# Nanobody loops against ribosomal protein uL22

The target is bacterial large ribosomal subunit protein uL22.

Target sequence: MAEFKAHKHSVRMSPRKGRLVADLIRGKKVGEAVAILKNLETTCAEPILKTLNSAVANAHYQNEQNSELNVNLDALFVKSILIDGGTILKRMTPRAKGSGYKILKRTSHITIVVADCK

Starting nanobody, numbered sequentially along the chain: QVQLQESGGGLVQAGGSLRLSCATSTHTFGYFNMAWFRQAPGKEREFVAVLNWYGRSTDYANSVKNRFTISRDNAKNTVYLQMNSLKPEDTAVYYCAAGVNIAVTGKESDFDNWGQGTQVTVSS

Folding the sequences together gives this model.
Amino acid sequence: MAEFKAHKHSVRMSPRKGRLVADLIRGKKVGEAVAILKNLETTCAEPILKTLNSAVANAHYQNEQNSELNVNLDALFVKSILIDGGTILKRMTPRAKGSGYKILKRTSHITIVVADCK
Amino acid sequence: QVQLQESGGGLVQAGGSLRLSCATSTHTFGYFNMAWFRQAPGKEREFVAVLNWYGRSTDYANSVKNRFTISRDNAKNTVYLQMNSLKPEDTAVYYCAAGVNIAVTGKESDFDNWGQGTQVTVSS
């Protein structure tokens, strides 16, 4: 079973919301995963879809560079998807003496592994 | 890097037909999205048609729907654009493009290999 990976670091995406989307596509064939992601209205779908595109493109590239690899690109499926918490961006809003309040902007790291089905 | 070579352009009367060809240099032709774009003088390059490698689906710009057909011949590693009912506004340089992304939106950024272009001129 050949495996192909892509990462996207420091994505402006809530890890909690991202994991809900990840759960929908884990184990799906790539075509099904794309259809699911395109029909979701959450902002989390786009960075996950871009990462999936990158994993499939890596499979294509390696298959082109090594003719003996013979990957069945039509049979690729999402073997794993991990959403890790990234750096939390802290913003201070100007306000009265001695304190600001924080706006927390969460980031995520996305890792997708695709593999060919036997 | 995939090499793309367009051919089949020329001068045609309005209402006529042409078939453009785009030959590719790769053994993995079946795993590329193949697209046509066009650029009229003084305009930005615009999407015309795409044949996606995954699922073999096609999509067309609204201005060419039902007049143009994209197709491919795997034995020849060649993609075609059959252009029927041509109009003077179809006059442009037509470019073949190739990419590997599974989720294509018809933007130039979806494609990282481009041909040199072939001129199509439709006279009134």

All structures and binding outcomes here are computed predictions, and none comes from an experiment.

## The loops facing target Val30, Asn53 and His60

Step 1. What happens when the starting nanobody takes W53I in CDR2, with I102T and A103E in CDR3?

Prediction: The variant is a poorer predicted binder and cannot be placed reliably. In the parent, Trp53 lies against target Val56 and Leu73, Ile102 against Val30 and Val34, and Ala103 against Leu49. These partners are all hydrophobic, so shrinking the tryptophan and adding polar groups probably suits them badly. The parent stays.

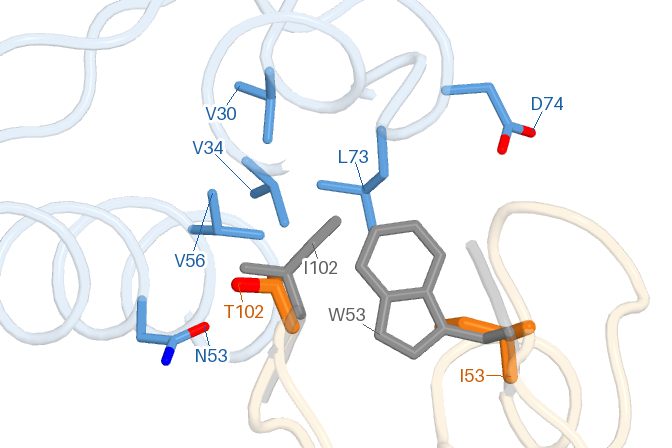
I102T and W53I are overlaid on the parent's pose near target Val30, Val34, Val56 and Leu73, with old side chains gray, new ones orange and target residues blue. Only one of the repeated predictions is pictured each time, with dashes for its possible hydrogen bonds; the text follows the consensus of the predictions, so the two can differ.

Step 2. How do T28H and Y31F in CDR1 fare alongside Y54H in CDR2?

Prediction: They are expected to reduce affinity, leaving the binding position uncertain. The parent's Thr28 meets target Glu64, its Tyr31 meets His60 and Leu73, and its Tyr54 hydrogen-bonds to the backbone of target Gly31. A shorter histidine might not reach that backbone, though no change is tested alone. The set is dropped.

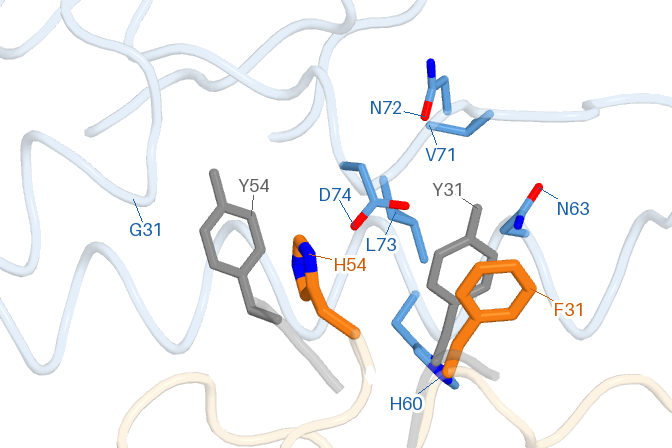
Y31F and Y54H are overlaid on the parent's pose beside target Gly31, His60, Leu73 and Asp74.

Step 3. What about one change in each loop: T26L, Y54F and N101E?

Prediction: This gives a poorer predicted binder, with no dependable docking. The parent's Thr26 only grazes target Glu64, while its Asn101 rests on target Asn53. Phenylalanine at 54 lacks the hydroxyl that probably bonds to target Gly31, which is one possible cost. The parent is kept.

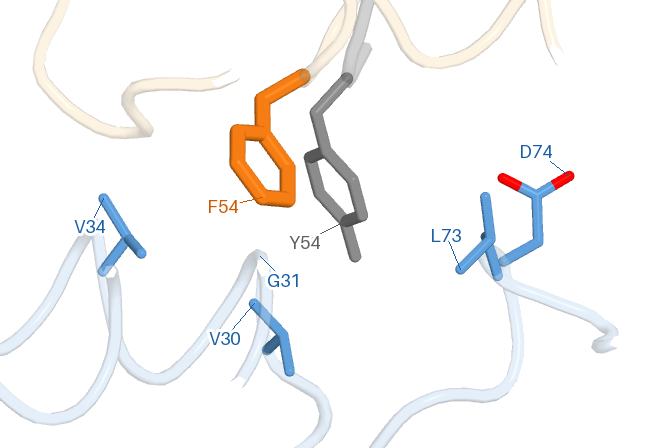
Y54F appears near target Val30, Gly31, Leu73 and Asp74.

Step 4. And if the three loops take F29S, G55L and N101D?

Prediction: The combination is expected to enhance affinity, and it becomes the parent. Neither Phe29 nor Gly55 had a steady contact. Now the nanobody shifts, bringing Ser29 against target His60, Tyr61 and Glu64, and Leu55 against target Val34 and Ala35. Asp101 only brushes target Asn53.

Binder Phe32 gains target Val56 and Ala57, and Trp53 gains His60, while Thr28 loses its hold on Glu64 and Tyr31 on His60. Plausibly, the small serine lets CDR1 settle against the helix and the leucine adds hydrophobic contact, but the credit belongs to the set.

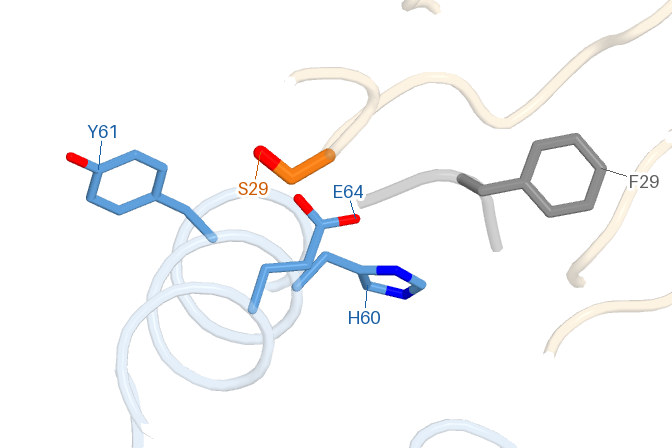
F29S is shown by target His60, Tyr61 and Glu64, with the old binder overlaid on the new pose.

## CDR2 and CDR1 around target His60 and Asp74

Step 5. Where do W53V, Y54T and R56Y, all in CDR2, take the design?

Prediction: The result is a much poorer predicted binder whose placement is unresolved. In the parent, Trp53 touches target His60 and hydrogen-bonds to Asp74. Tyr54 covers target Val30, Val56 and His60, with hydrogen bonds to His60 and the Leu73 backbone, while Arg56 just reaches Asp74. Short, branched side chains probably cannot replace rings that both cover surface and bond. The parent stands.

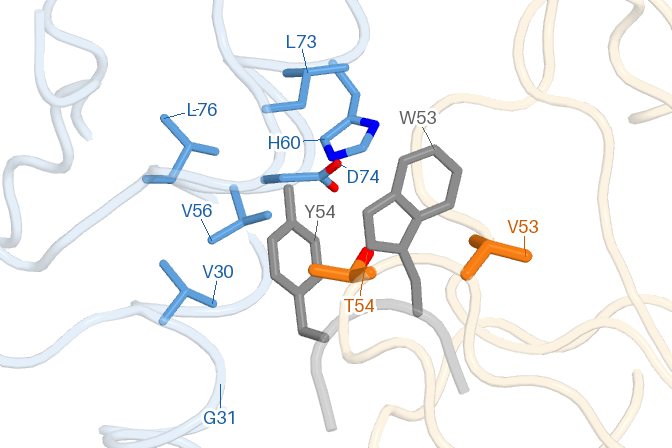
Y54T and W53V are overlaid on the parent's pose near target Val56, His60, Leu73 and Asp74.

Step 6. How does the parent respond to the conservative changes S29T, Y54F and R56K?

Prediction: They are expected to reduce affinity and are not kept. The nanobody moves, and Thr29 holds none of serine's contacts. Phe54 lies on target Val30 and Gly31 without tyrosine's hydrogen bonds, and Lys56, like arginine, only skims target Asp74.

Binder Tyr31 returns to target His60, but Phe32 loses Val56 and Ala57, and Trp53 loses its bond to Asp74. This partly reverses step 4, suggesting that an added methyl or a missing hydroxyl may unsettle the arrangement.

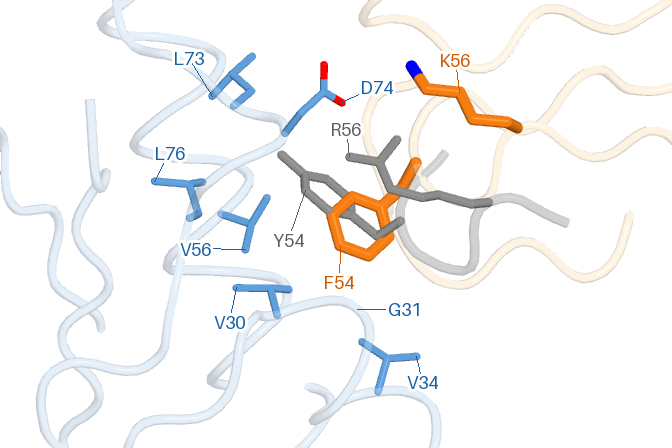
Y54F and R56K are drawn with target Val30, Gly31, Leu73 and Asp74.

Step 7. What follows from the polar substitutions T26H, F32Q and R56N?

Prediction: Affinity is expected to drop sharply, and no trustworthy complex emerges. The parent's Thr26 and Arg56 make only marginal contacts, but its Phe32 spans target Val56, Ala57 and His60. Trading that ring for an amide on a largely nonpolar patch is the likeliest cost. These changes are discarded.

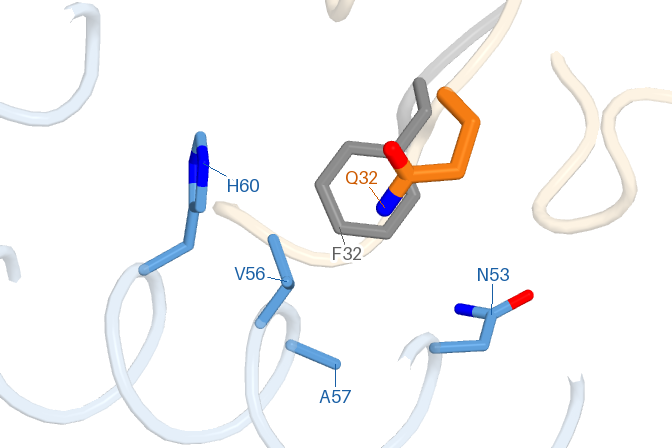
F32Q is overlaid on the parent's pose by target Val56, Ala57 and His60.

## CDR3 and CDR2 around target Asn53 and Val34

Step 8. What do V100A, V104I and G106T do within CDR3?

Prediction: They make a much better predicted binder, which becomes the parent. Ala100 keeps valine's backbone hydrogen bond to target Asn53, and binder positions 104 and 106 have no steady contact before or after.

The differences appear in CDR2. Arg56 forms a salt bridge with target Asp74, and Tyr54 gains contact with Leu73. Meanwhile, Trp53 loses its hydrogen bond to target Asp74, Tyr54 its bond to His60, and Leu55 its contact with Ala35. Contacts at the changed positions do not explain the gain, though an indirect effect through loop shape is possible.

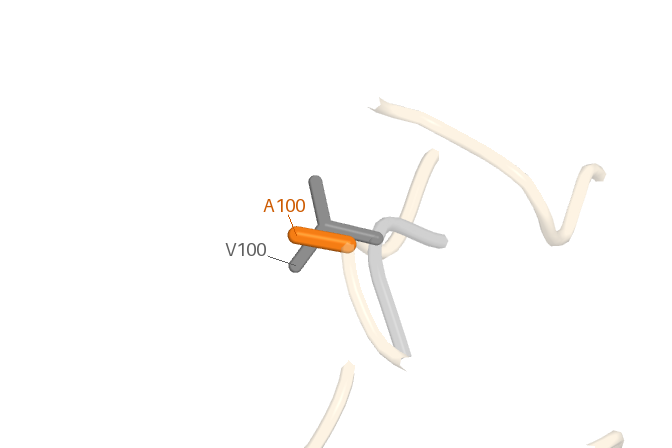
V100A is shown with no target residue close enough to draw.

Step 9. How do L55I, R56V and I102V compare with this parent?

Prediction: The trio is expected to reduce affinity greatly, and its binding position is unclear. Valine at 56 cannot form the salt bridge with target Asp74. The parent's Leu55 and Ile102 both touch target Val34, with Ile102 also reaching Asn53 and Val56, so reshaping one and shortening the other may loosen that cluster. The parent remains.

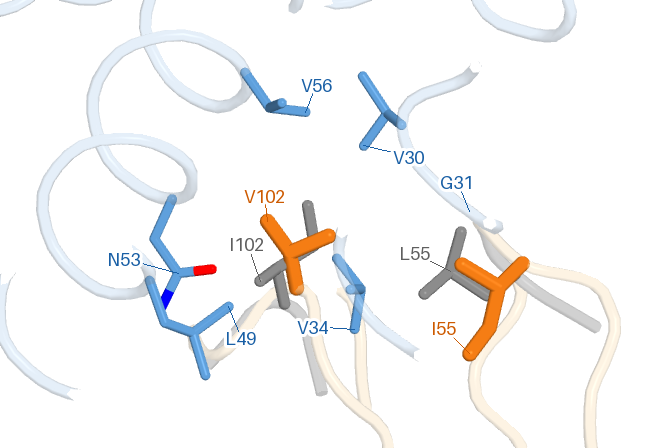
I102V and L55I appear around target Val30, Val34, Asn53 and Val56.

Step 10. What is the effect of L55V, R56H and A100L?

Prediction: A far poorer predicted binder results, without a reliable orientation, so it is set aside. Valine has less reach than binder Leu55 toward target Val34. Histidine, short and mostly neutral, is a doubtful substitute for arginine opposite target Asp74. Binder position 100 bonds to target Asn53 through its backbone, so leucine adds bulk that this bond does not need.

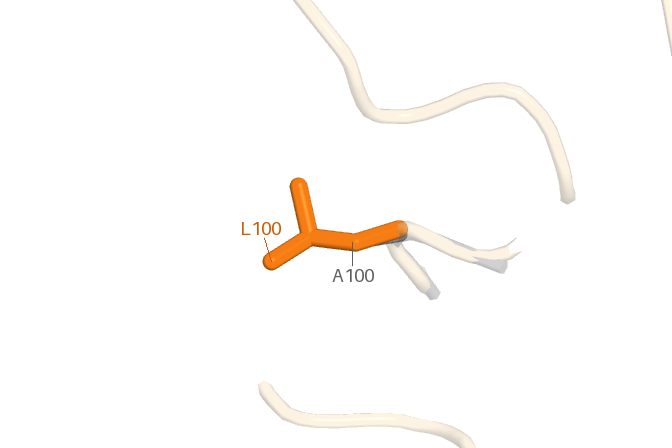
A100L is shown with no target residue near enough to include.

## CDR1 and its neighbors along the target's His60 helix

Step 11. What comes of pairing T28Q and G30F in CDR1 with L55A?

Prediction: These changes are expected to reduce affinity substantially, and the model finds no convincing fit. In the parent, Thr28 lightly touches target Glu64, and Gly30 skims target Ala57 and His60. A ring replacing that glycine could crowd the helix or distort CDR1, while alanine at 55 probably falls short of target Val34. None is carried forward.

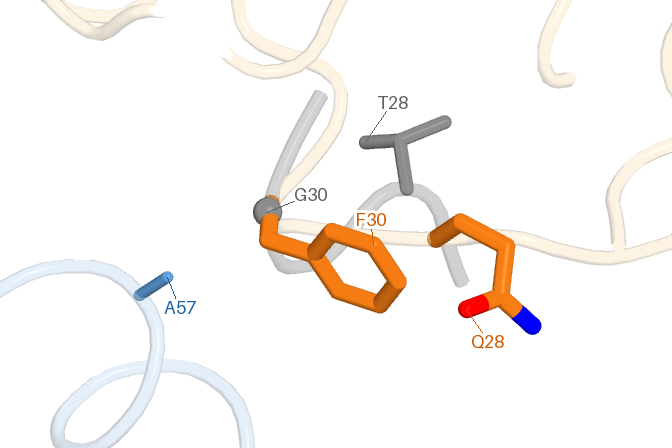
G30F and T28Q are drawn with target Ala57.

Step 12. How does the design fare with F32Q, L55V and I102L?

Prediction: It is a much poorer predicted binder, with no settled placement, and the parent is retained. Three hydrophobic binder contacts change together: Phe32 on target Val56, Ala57 and His60, Leu55 on Val34, and Ile102 on Val34 and Val56. Leucine matches isoleucine in size but branches differently. Its effect is hidden here, since F32Q and L55V each appeared in earlier losing sets.

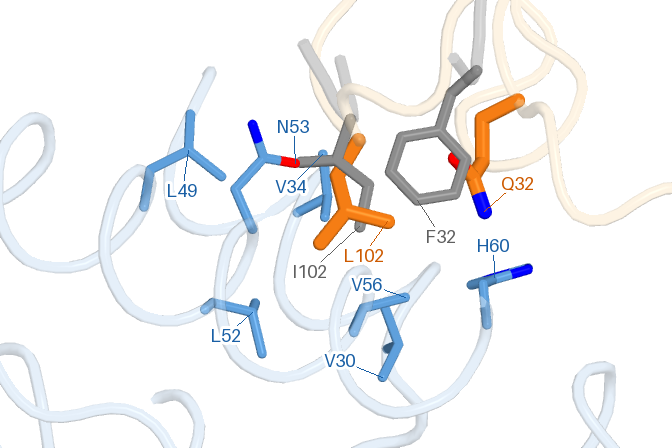
I102L and F32Q are shown near target Val34, Asn53, Val56 and His60.

Step 13. What if S29W and A100R add bulk while I102A removes it?

Prediction: A large loss of affinity is expected, and the docking is uncertain. The parent's Ser29 fits against target His60 and Tyr61 and hydrogen-bonds to Glu64, an arrangement tryptophan is unlikely to reproduce. Arginine brings size and charge to position 100, while alanine at 102 removes most of the side chain facing target Val34 and Val56. The set is dropped.

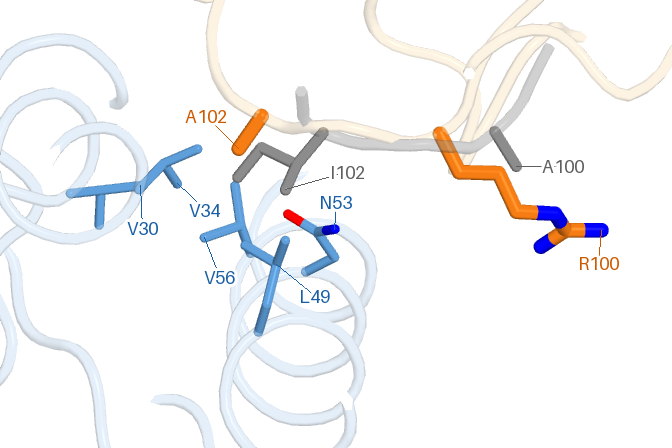
I102A and A100R appear with target Val30, Val34, Asn53 and Val56.

Step 14. Where do the nonpolar substitutions S29A, F32L and L55I lead?

Prediction: They yield a far poorer predicted binder that cannot be positioned with confidence. Alanine is small but lacks the hydroxyl with which Ser29 probably bonds to target Glu64. Leucine at 32 gives up the flat ring against target His60, and isoleucine at 55 presents a different shape to target Val34. Hydrophobicity alone seems insufficient, and the parent stays.

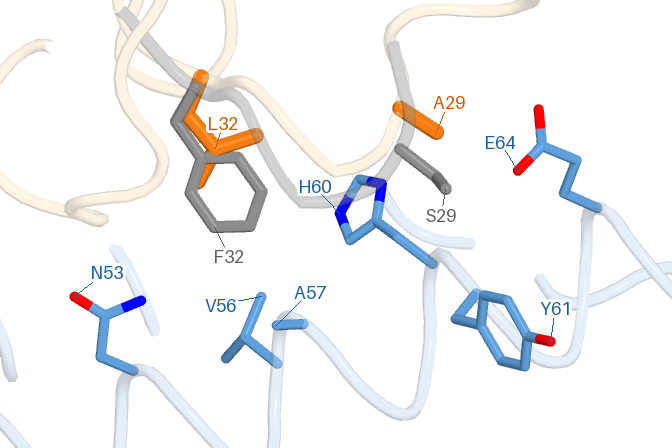
S29A and F32L are overlaid on the parent's pose near target Val56, His60, Tyr61 and Glu64.

Step 15. What happens when S29F, L55G and A100V restore three starting residues?

Prediction: Reverting them is expected to reduce affinity markedly, leaving no credible pose. Gone are the serine that bonds to target Glu64 and the leucine that touches target Val34. Binder Asp101, Ile104 and Thr106 remain, so they seem unable to sustain the predicted gains on their own. The parent is kept.

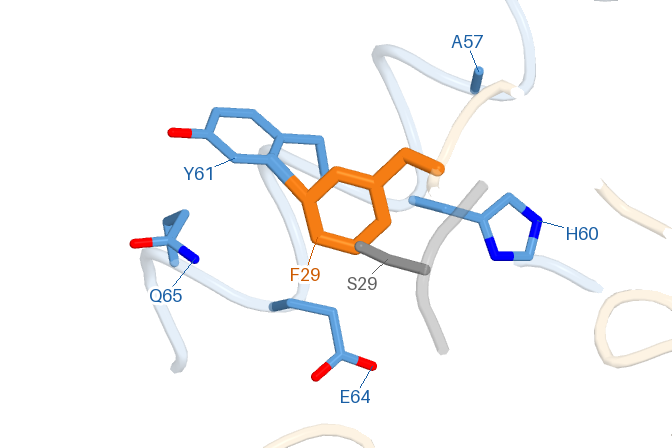
S29F is drawn beside target His60, Tyr61 and Glu64.

Step 16. How do H27I, F32W and A100W affect the design?

Prediction: The variant is a much poorer predicted binder, and it sits differently on the target. Ile27 loses histidine's faint contact with target Glu64. Trp100 takes over the patch of target Val56, Ala57 and His60 that Phe32 occupied, while Trp32 only grazes His60.

Binder Tyr31 gains target Val30 and Val56, and Tyr54 bonds to the Asp74 backbone. However, Ser29 loses target His60 and Glu64, and Trp53 loses His60. The larger rings appear to displace a good fit, and the parent stands.

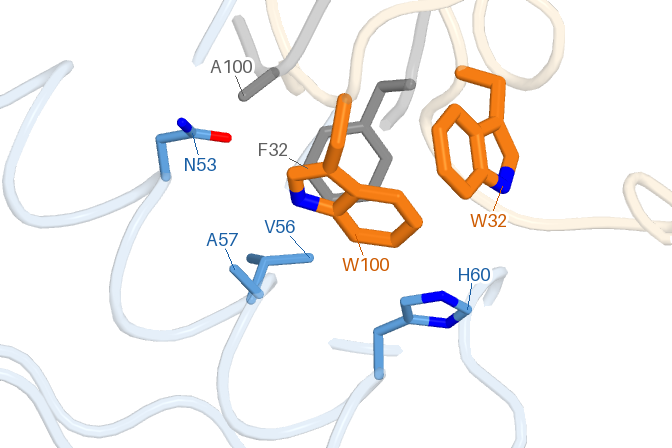
A100W and F32W are shown by target Asn53, Val56, Ala57 and His60.

## What the target wants from a binder

The best design comes from step 8 and is a far better predicted binder than the start, with a confidently modelled interface. It carries F29S, G55L, V100A, N101D, V104I and G106T.

Final sequence: QVQLQESGGGLVQAGGSLRLSCATSTHTSGYFNMAWFRQAPGKEREFVAVLNWYLRSTDYANSVKNRFTISRDNAKNTVYLQMNSLKPEDTAVYYCAAGADIAITTKESDFDNWGQGTQVTVSS

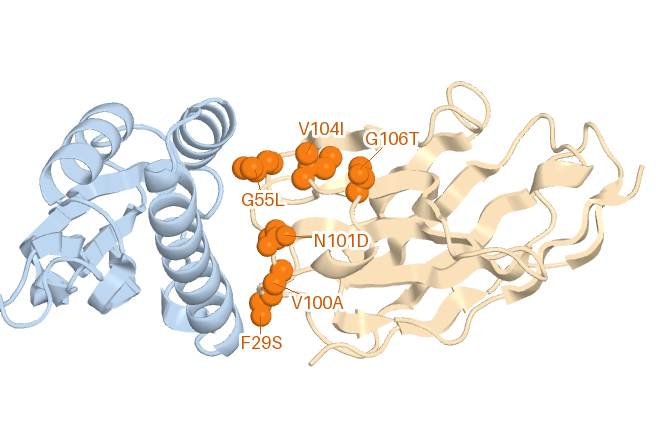
The final complex shows the target in pale blue and the binder in pale orange, with side chains that differ from the start as orange spheres.

Because changes always came in threes, preferences at single positions are inferences. In CDR1, the predictions favor a small hydrogen-bonding serine at 29, beside target His60, Tyr61 and Glu64, and phenylalanine at 32 over target Val56, Ala57 and His60.

In CDR2, they favor the aromatic Trp53 and Tyr54 around target His60, with the tyrosine also bonding to the Leu73 backbone. Leucine at 55 suits target Val34, and arginine at 56 supplies the positive charge for target Asp74.

In CDR3, they favor a small alanine at 100 and a hydrophobic isoleucine at 102, both bonding to target Asn53 through their backbones. The isoleucine also covers target Val34 and Val56, and Ala103 rests against target Lys38.

The predictions argue against bulk at binder positions 29 and 100, polar replacements at 32 and 102, and loss of the CDR2 aromatics or the salt bridge. Even close substitutes at 29, 32, 54, 55 and 102 appeared only in poorer predicted binders, suggesting that exact shape matters alongside chemistry.